# An antibody against a bacterial aryl-sulfate sulfotransferase

An arginine stands out on this target, projecting from a helix beside a hydrophobic patch, where the starting antibody meets it with both aromatic and acidic side chains. The target is a bacterial aryl-sulfate sulfotransferase, or possibly one domain of it, and the binder is an antibody Fv. All structures and outcomes here are computed, and none has been tested in the laboratory.

Target sequence: MSGGRIVKRSVLLAGHRTSVSIEEPFWDALKDMARARGLSLNSLIAQIDAERQDANLSSAIRVAVLAHYQDRDLAALRAG

Starting design: VH: QVQLVQSGAEVKKPGSSVKVSCKASGYTSDFYYDNWVRQAPGQGLEWMGEIDAENDDTYYNEKFKAKATITADKSTSTAYMELSSLRSEDTAVYYCARAYHFSLRKMKYWGQGTTVTVSS VL: DIQMTQSPSSLSASVGDRVTITCRASQDIRNRLNWYQQKPGKAPKLLIYYASLLQSGVPSRFSGSGSGTDFTFTISSLQPEDIATYFCQQINAFPFTFGGGTKVEIK

This is the structural model for those sequences.
């Protein structure tokens, strides 16, 4: 239980402030993903939000982080 | 909500080529994979390949590598698949399906399918 | 290529019956398996992803389980609108191969 402290953060989405409660390792991964794509963190979250449909935003972010690393696994298998 | 609309049915002669389009409407983003799936009459589904809209990287099922060319125009949110040197066994319904980068590669959005009939 | 062996190829059941379909992968695919429903003349519809996760808007009578090489798809109480062909698909490695399909009919 000690591996991921949940921290509440405010983000701006479509002109509205929304709260995200997420473990620091997921937040750090999200920052890395934004940097890799040349996006601001807020822009990346907005794109995740637009596709999340029924999932709450924190859950959608966790899934997006998971998807990012799985896509890297597929790229690694292709290379070698 | 995303809708994928494919180009209309085609009747082609052996040896010719066909280019099928798949245009997305509704929400659009640059971070998706467009997949192509074939279904011959009365048969199951076959995954043909994908294109990553972010960077135009493609991966082909080896079975279709010499047959199919997959491209995309992200300015119009449209994917294309061209089939060359058509033969009668290329008669099938061809589907496009979209998976967003952030959604575990689940192919949630499907086009209505394009029937390609190859006959002499 | 990873082969997906789906069984049975067809089945008939009564409304209200529990229906079970299996997929077996030729190698370990962890939990990277999707289940689709396809009605005649229509595109496939995603029902289950990651072997067991229910896609948004899909009725809860549909479920999936399994990991590794052996996977199960279940309709807990068959309804008339569930007449369709069901496909599994692995997304663990390219190419993302499908099972052969299971046609479900009402007796």

H: and L: mark the binder's heavy and light chains, each numbered sequentially, and unprefixed residues, such as that arginine, Arg37, belong to the target. Each round modifies the baseline, the best design so far, and is compared with it.

## The heavy-chain loops

What does H:Tyr100Ser do in CDR-H3? It is predicted to be helpful and becomes the baseline. Serine rests against Glu51 as tyrosine did, while H:Phe102 loses contact with Arg37. The contacts do not explain the gain, though a smaller side chain may fit more easily here.

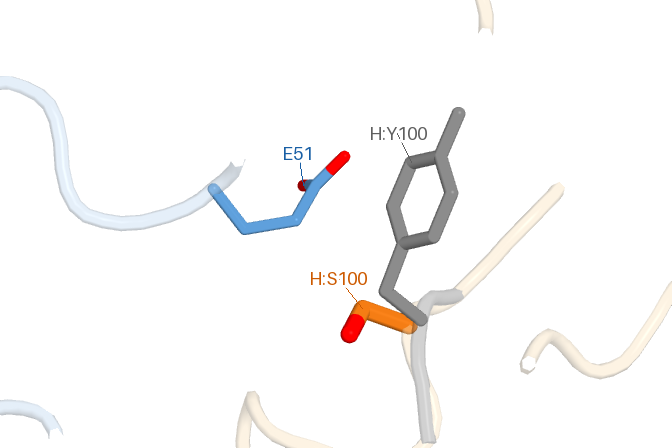
H:Tyr100Ser beside Glu51, with the old side chain gray, the new one orange and target residues blue. Dashes in these pictures mark polar contacts in a single prediction; the description keeps to bonds found in a majority of the models.

How does H:Tyr33His, in CDR-H1, compare? It is predicted to be harmless, with no real gain, so the baseline stays. Tyrosine lies against Asp71 and hydrogen-bonds to it, whereas the shorter histidine only grazes it. Elsewhere, L:Tyr50 gains contact with Leu66. That hydrogen bond appears dispensable.

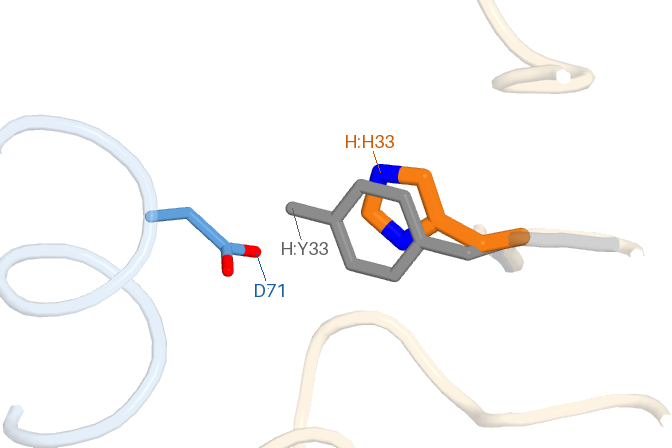
H:Tyr33His with Asp71.

What follows from H:Asp57Asn + H:His101Trp, in CDR-H2 and CDR-H3? The pair is predicted to be very harmful and is dropped. Neither side chain at H:57 holds a steady contact. Tryptophan leans on Arg37 without histidine's hydrogen bond, and H:Phe31 loses Arg37. Near Glu51, H:Ser100 trades packing for a hydrogen bond and H:Tyr27 loses contact. The bulkier ring may disturb this region, but its effect is not isolated.

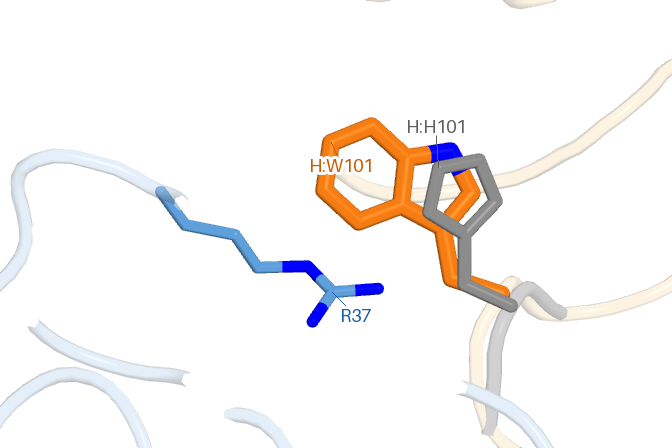
H:His101Trp with Arg37.

What about H:Tyr27Phe + H:Asp57Lys, in CDR-H1 and CDR-H2? This pair is predicted to be helpful and joins H:Tyr100Ser in the baseline. Phenylalanine only brushes Glu51, where tyrosine packed. Lysine reaches Arg78 and Ala79 in the target's C-terminal tail, which aspartate did not engage. Around it, H:Tyr33 meets Arg78, H:Glu50 forms a salt bridge with Arg78, and H:Thr58 makes a backbone-to-backbone hydrogen bond with Ala79. This hold on the tail plausibly explains the gain, though neither substitution is tested alone.

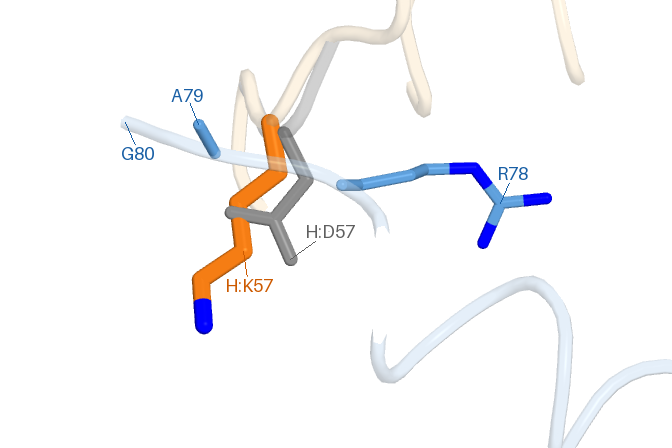
H:Asp57Lys with Arg78, Ala79 and Gly80.

## CDR-H3 and its surroundings

Does H:Ser103Thr make a difference? The prediction is that it is harmless but no improvement, and serine stays. Both residues skim Val63 and Ala67, and threonine also grazes Glu51, while H:Lys108 loses its hydrogen bond to Gln53. There seems to be room for the added methyl group.

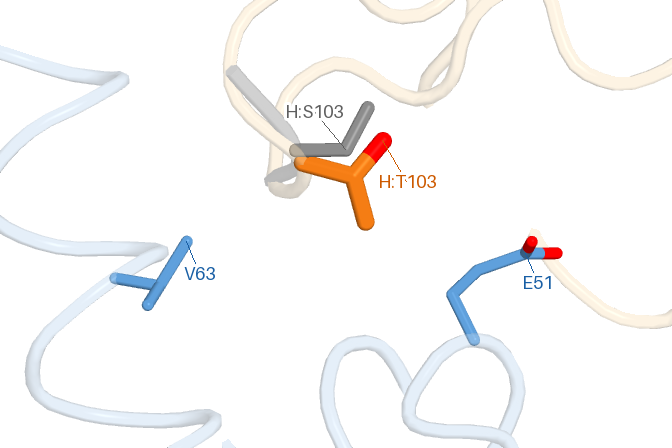
H:Ser103Thr with Glu51 and Val63.

How does the loop take H:Ser100Asp + H:Ser103Asn? Together they are predicted to be very harmful, and neither is kept. Asparagine gains a hydrogen bond to the backbone of Glu51, but aspartate puts a negative charge against that residue's acidic side chain. H:Tyr33, H:Glu50 and H:Lys57 all lose Arg78, which H:Tyr59 picks up. Repulsion is a likely contributor, although asparagine may share the blame.

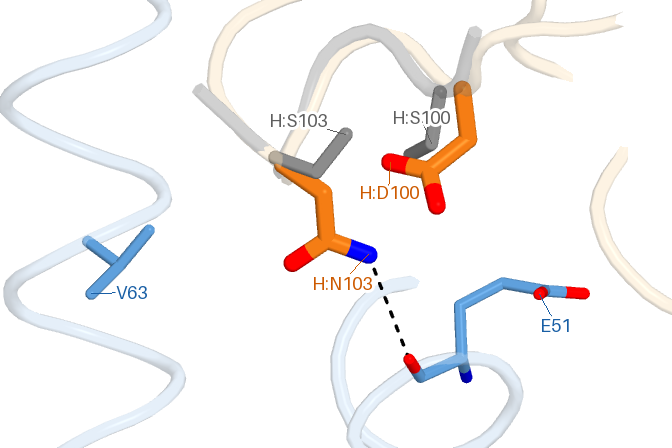
H:Ser103Asn and H:Ser100Asp with Glu51 and Val63.

What is the effect of H:Glu50Pro + H:Leu104Thr, in CDR-H2 and CDR-H3? It is predicted to be severely harmful, so the baseline stands. The variant cannot be placed reliably on the target. In the baseline, glutamate pairs with Arg78 and leucine covers Val63, Leu66 and Ala67. Proline removes the charge and constrains the backbone, while threonine is shorter and more polar than leucine. Either could be responsible.

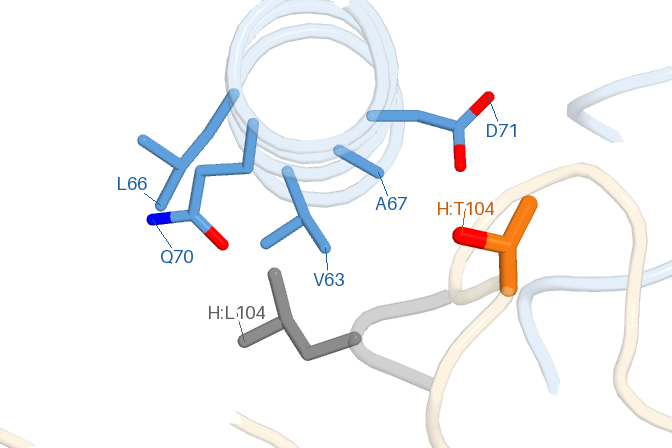
H:Leu104Thr, laid onto the earlier design's pose, with Val63, Leu66, Ala67, Gln70 and Asp71.

And H:Ser100Arg on its own? It is predicted to be harmful and is set aside. Arginine keeps serine's contact with Glu51 and adds a salt bridge, and a few contacts appear elsewhere. However, H:Tyr33 and H:Lys57 come away from the tail. Since serine also does better than tyrosine and the aspartate variant, the position seems to prefer something small and uncharged.

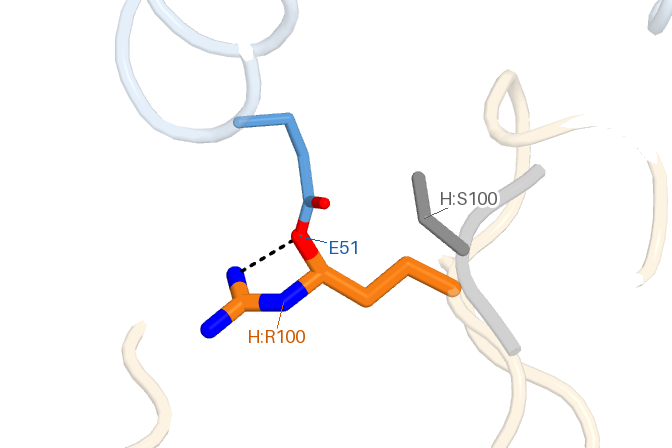
H:Ser100Arg with Glu51.

Where does H:Phe27Asp + H:Lys106Arg, in CDR-H1 and CDR-H3, lead? This combination is predicted to be harmful and is not retained. Aspartate loses phenylalanine's faint contact with Glu51, and arginine just reaches Val63, where lysine had no steady partner. The light chain gains contacts with Leu66 and Gln70, but H:Tyr33 and H:Lys57 again release the tail. That distant loss may matter more than the small local changes.

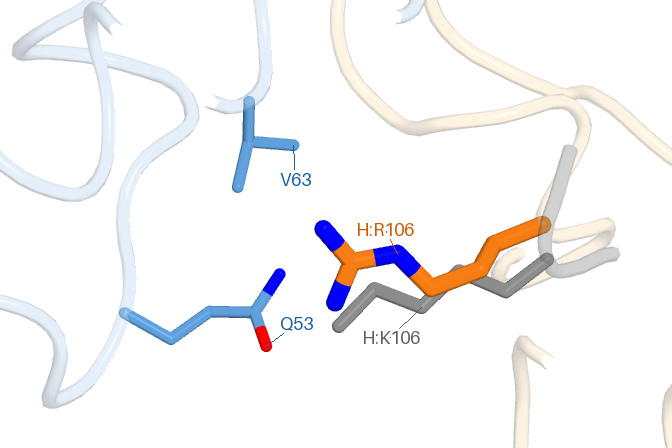
H:Lys106Arg with Gln53 and Val63.

## The hydrophobic patches and their polar rim

What comes of H:Phe102Gln + L:Phe96Tyr, in CDR-H3 and CDR-L3? The two are predicted to be very harmful and are discarded. No dependable binding arrangement emerges. In the baseline, H:Phe102 nestles among Arg37, Leu44, Gln47, Ile48 and Ala64, and L:Phe96 lies against Leu74. Both substitutions bring polar groups to largely nonpolar contacts. Losing the ring at H:102 is the more drastic change, but the effects cannot be separated.

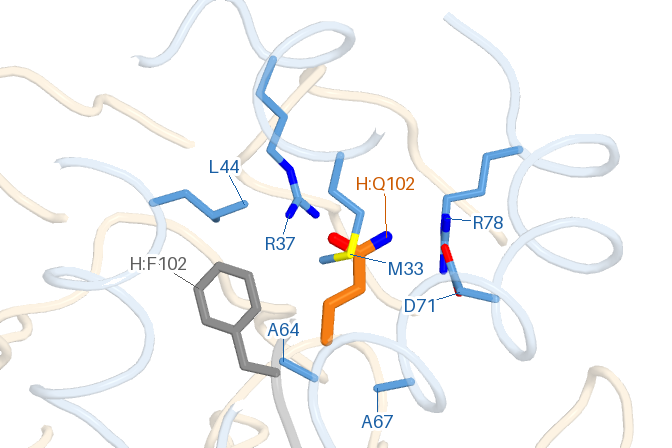
H:Phe102Gln, laid onto the earlier design's pose, with Met33, Arg37, Leu44, Ala64, Ala67, Asp71 and Arg78.

How does L:Ala93Ser fare in CDR-L3? It is predicted to be harmless, leaving the baseline unchanged. Alanine and serine both sit at the fringe of Leu74, where a small hydroxyl seems tolerated. Elsewhere, L:Gln55 loses its hydrogen bond to Gln53.

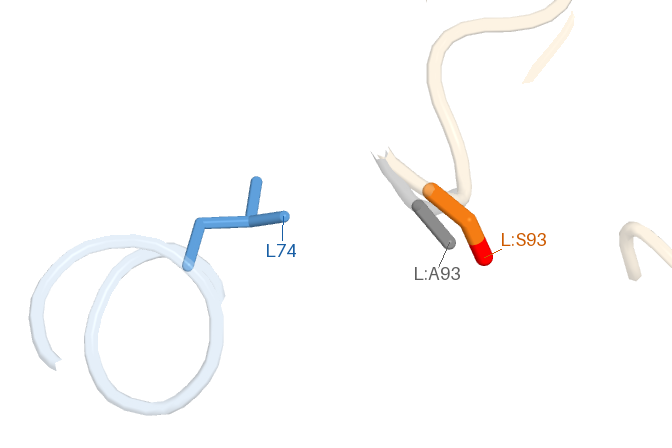
L:Ala93Ser with Leu74.

What does H:Tyr32Asp bring to CDR-H1? This substitution is predicted to be harmful, and tyrosine remains. Tyrosine has no steady contact in the baseline, but aspartate places a like charge near Glu51. H:Glu54 loses its salt bridge to Arg37, and H:Tyr33 and H:Lys57 lose Arg78. As with aspartate at H:100, repulsion may unsettle the wider interface.

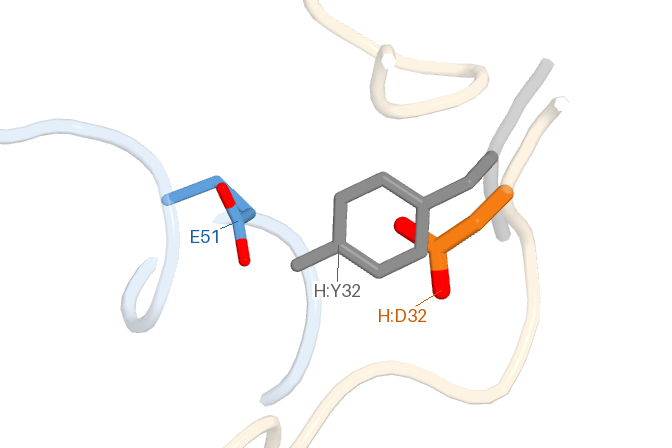
H:Tyr32Asp with Glu51.

What happens with H:Asp56Val + H:Tyr109Arg + L:Tyr50Leu, across CDR-H2, CDR-H3 and CDR-L2? The set is predicted to be harmful and is left behind. Arginine forms a salt bridge with Glu51, which tyrosine only skimmed. Valine loses a light touch on Ala79, leucine gives up the hydrogen bond to Gln70, and H:Tyr33 and H:Lys57 leave the tail. No single culprit is identified, but once again a salt bridge to Glu51 does not ensure a gain.

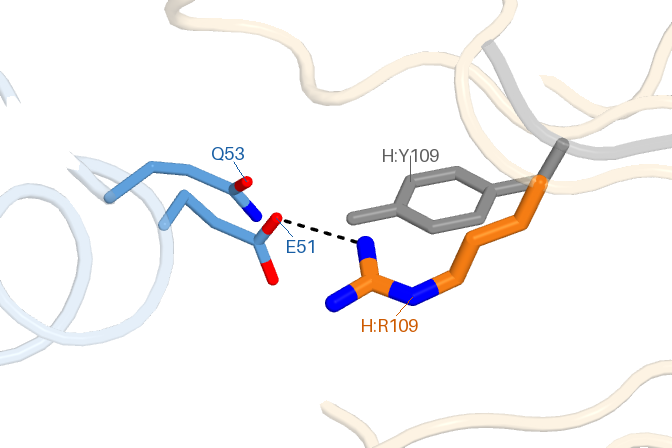
H:Tyr109Arg with Glu51 and Gln53.

How do H:Ser29Thr + H:Phe102Leu, in CDR-H1 and CDR-H3, perform? They are predicted to be harmful, so neither is carried forward. Threonine hydrogen-bonds to Glu51, whereas serine bonded to Gln47, and some contacts with Gln53 disappear. Leucine retains Gln47, Ile48 and Ala64 but misses Arg37 and Leu44. It probably fills the patch less completely than phenylalanine, though threonine may also contribute.

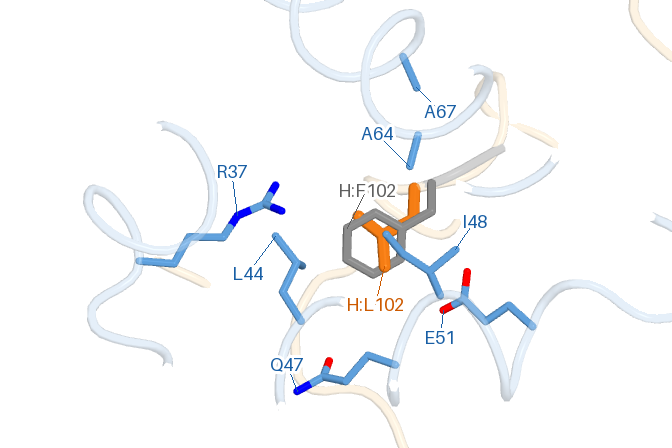
H:Phe102Leu with Arg37, Leu44, Gln47, Ile48, Glu51, Ala64 and Ala67.

What changes with H:Thr28Arg + L:Tyr50Phe, in CDR-H1 and CDR-L2? The pair is predicted to be harmless without being better, and the baseline holds. Arginine settles against Ala50, which threonine merely brushed. Phenylalanine lacks the hydroxyl that bonded to Gln70 and rests on Leu66 instead, while L:Arg32 takes up a hydrogen bond to Gln70. These exchanges may roughly cancel.

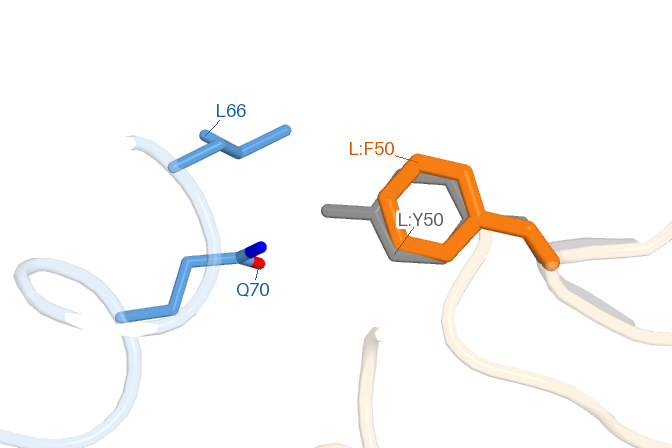
L:Tyr50Phe with Leu66 and Gln70.

What results from H:Asp56Arg + H:Ser103Thr + L:Ala93Ser, in CDR-H2, CDR-H3 and CDR-L3? The trio is predicted to be helpful and becomes the baseline. All three remain peripheral, like the residues they replace: arginine by Ala79, threonine by Glu51, Val63 and Ala67, and serine by Leu74. H:Tyr109 now packs against Glu51, while H:Glu54 loses its salt bridge to Arg37. The threonine and serine were each neutral alone, which suggests a role for arginine or for the combination, but the contacts offer no clear explanation.

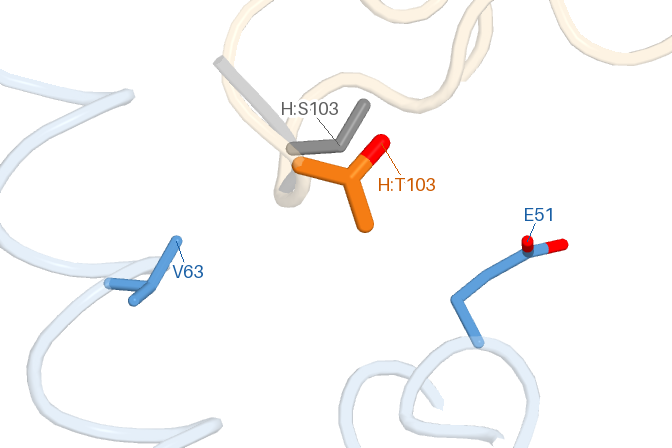
H:Ser103Thr with Glu51 and Val63.

## The interface as a whole

The best design carries H:Tyr27Phe + H:Asp56Arg + H:Asp57Lys + H:Tyr100Ser + H:Ser103Thr + L:Ala93Ser. It is predicted to be far better than the start, with a confidently modelled interface.

Final design: VH: QVQLVQSGAEVKKPGSSVKVSCKASGFTSDFYYDNWVRQAPGQGLEWMGEIDAENRKTYYNEKFKAKATITADKSTSTAYMELSSLRSEDTAVYYCARASHFTLRKMKYWGQGTTVTVSS VL: DIQMTQSPSSLSASVGDRVTITCRASQDIRNRLNWYQQKPGKAPKLLIYYASLLQSGVPSRFSGSGSGTDFTFTISSLQPEDIATYFCQQINSFPFTFGGGTKVEIK

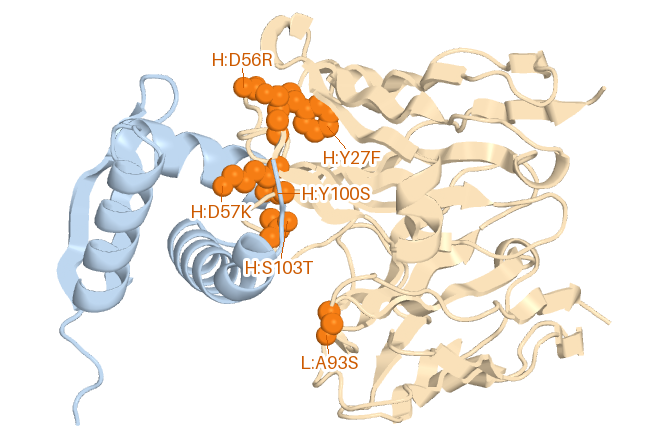
The final complex, with the target pale blue, the binder pale orange and side chains that differ from the start as orange spheres.

The predictions favor a hydrophobic center: phenylalanine at H:102 against Met33, Leu44, Ile48 and Ala64, leucine at H:104 over Val63, Leu66 and Ala67, and phenylalanines at L:94 and L:96 on Leu74. Beside it, H:His101 hydrogen-bonds to Arg37 and H:Arg105 pairs with Asp71. Variants that shrink the central side chains or make them polar fare worse, although each carries a second substitution.

At the target's tail, the favored arrangement has an acid at H:50 for Arg78, the long lysine at H:57 along Arg78 and Ala79, and the H:58 backbone bonded to Ala79. Many of the poorer variants lose part of this hold.

Around Glu51, the predictions favor uncharged partners, with a small serine at H:100 and tyrosines at H:32 and H:109. They argue against placing acids near that glutamate, or adding an arginine to pair with it at the expense of the tail contacts.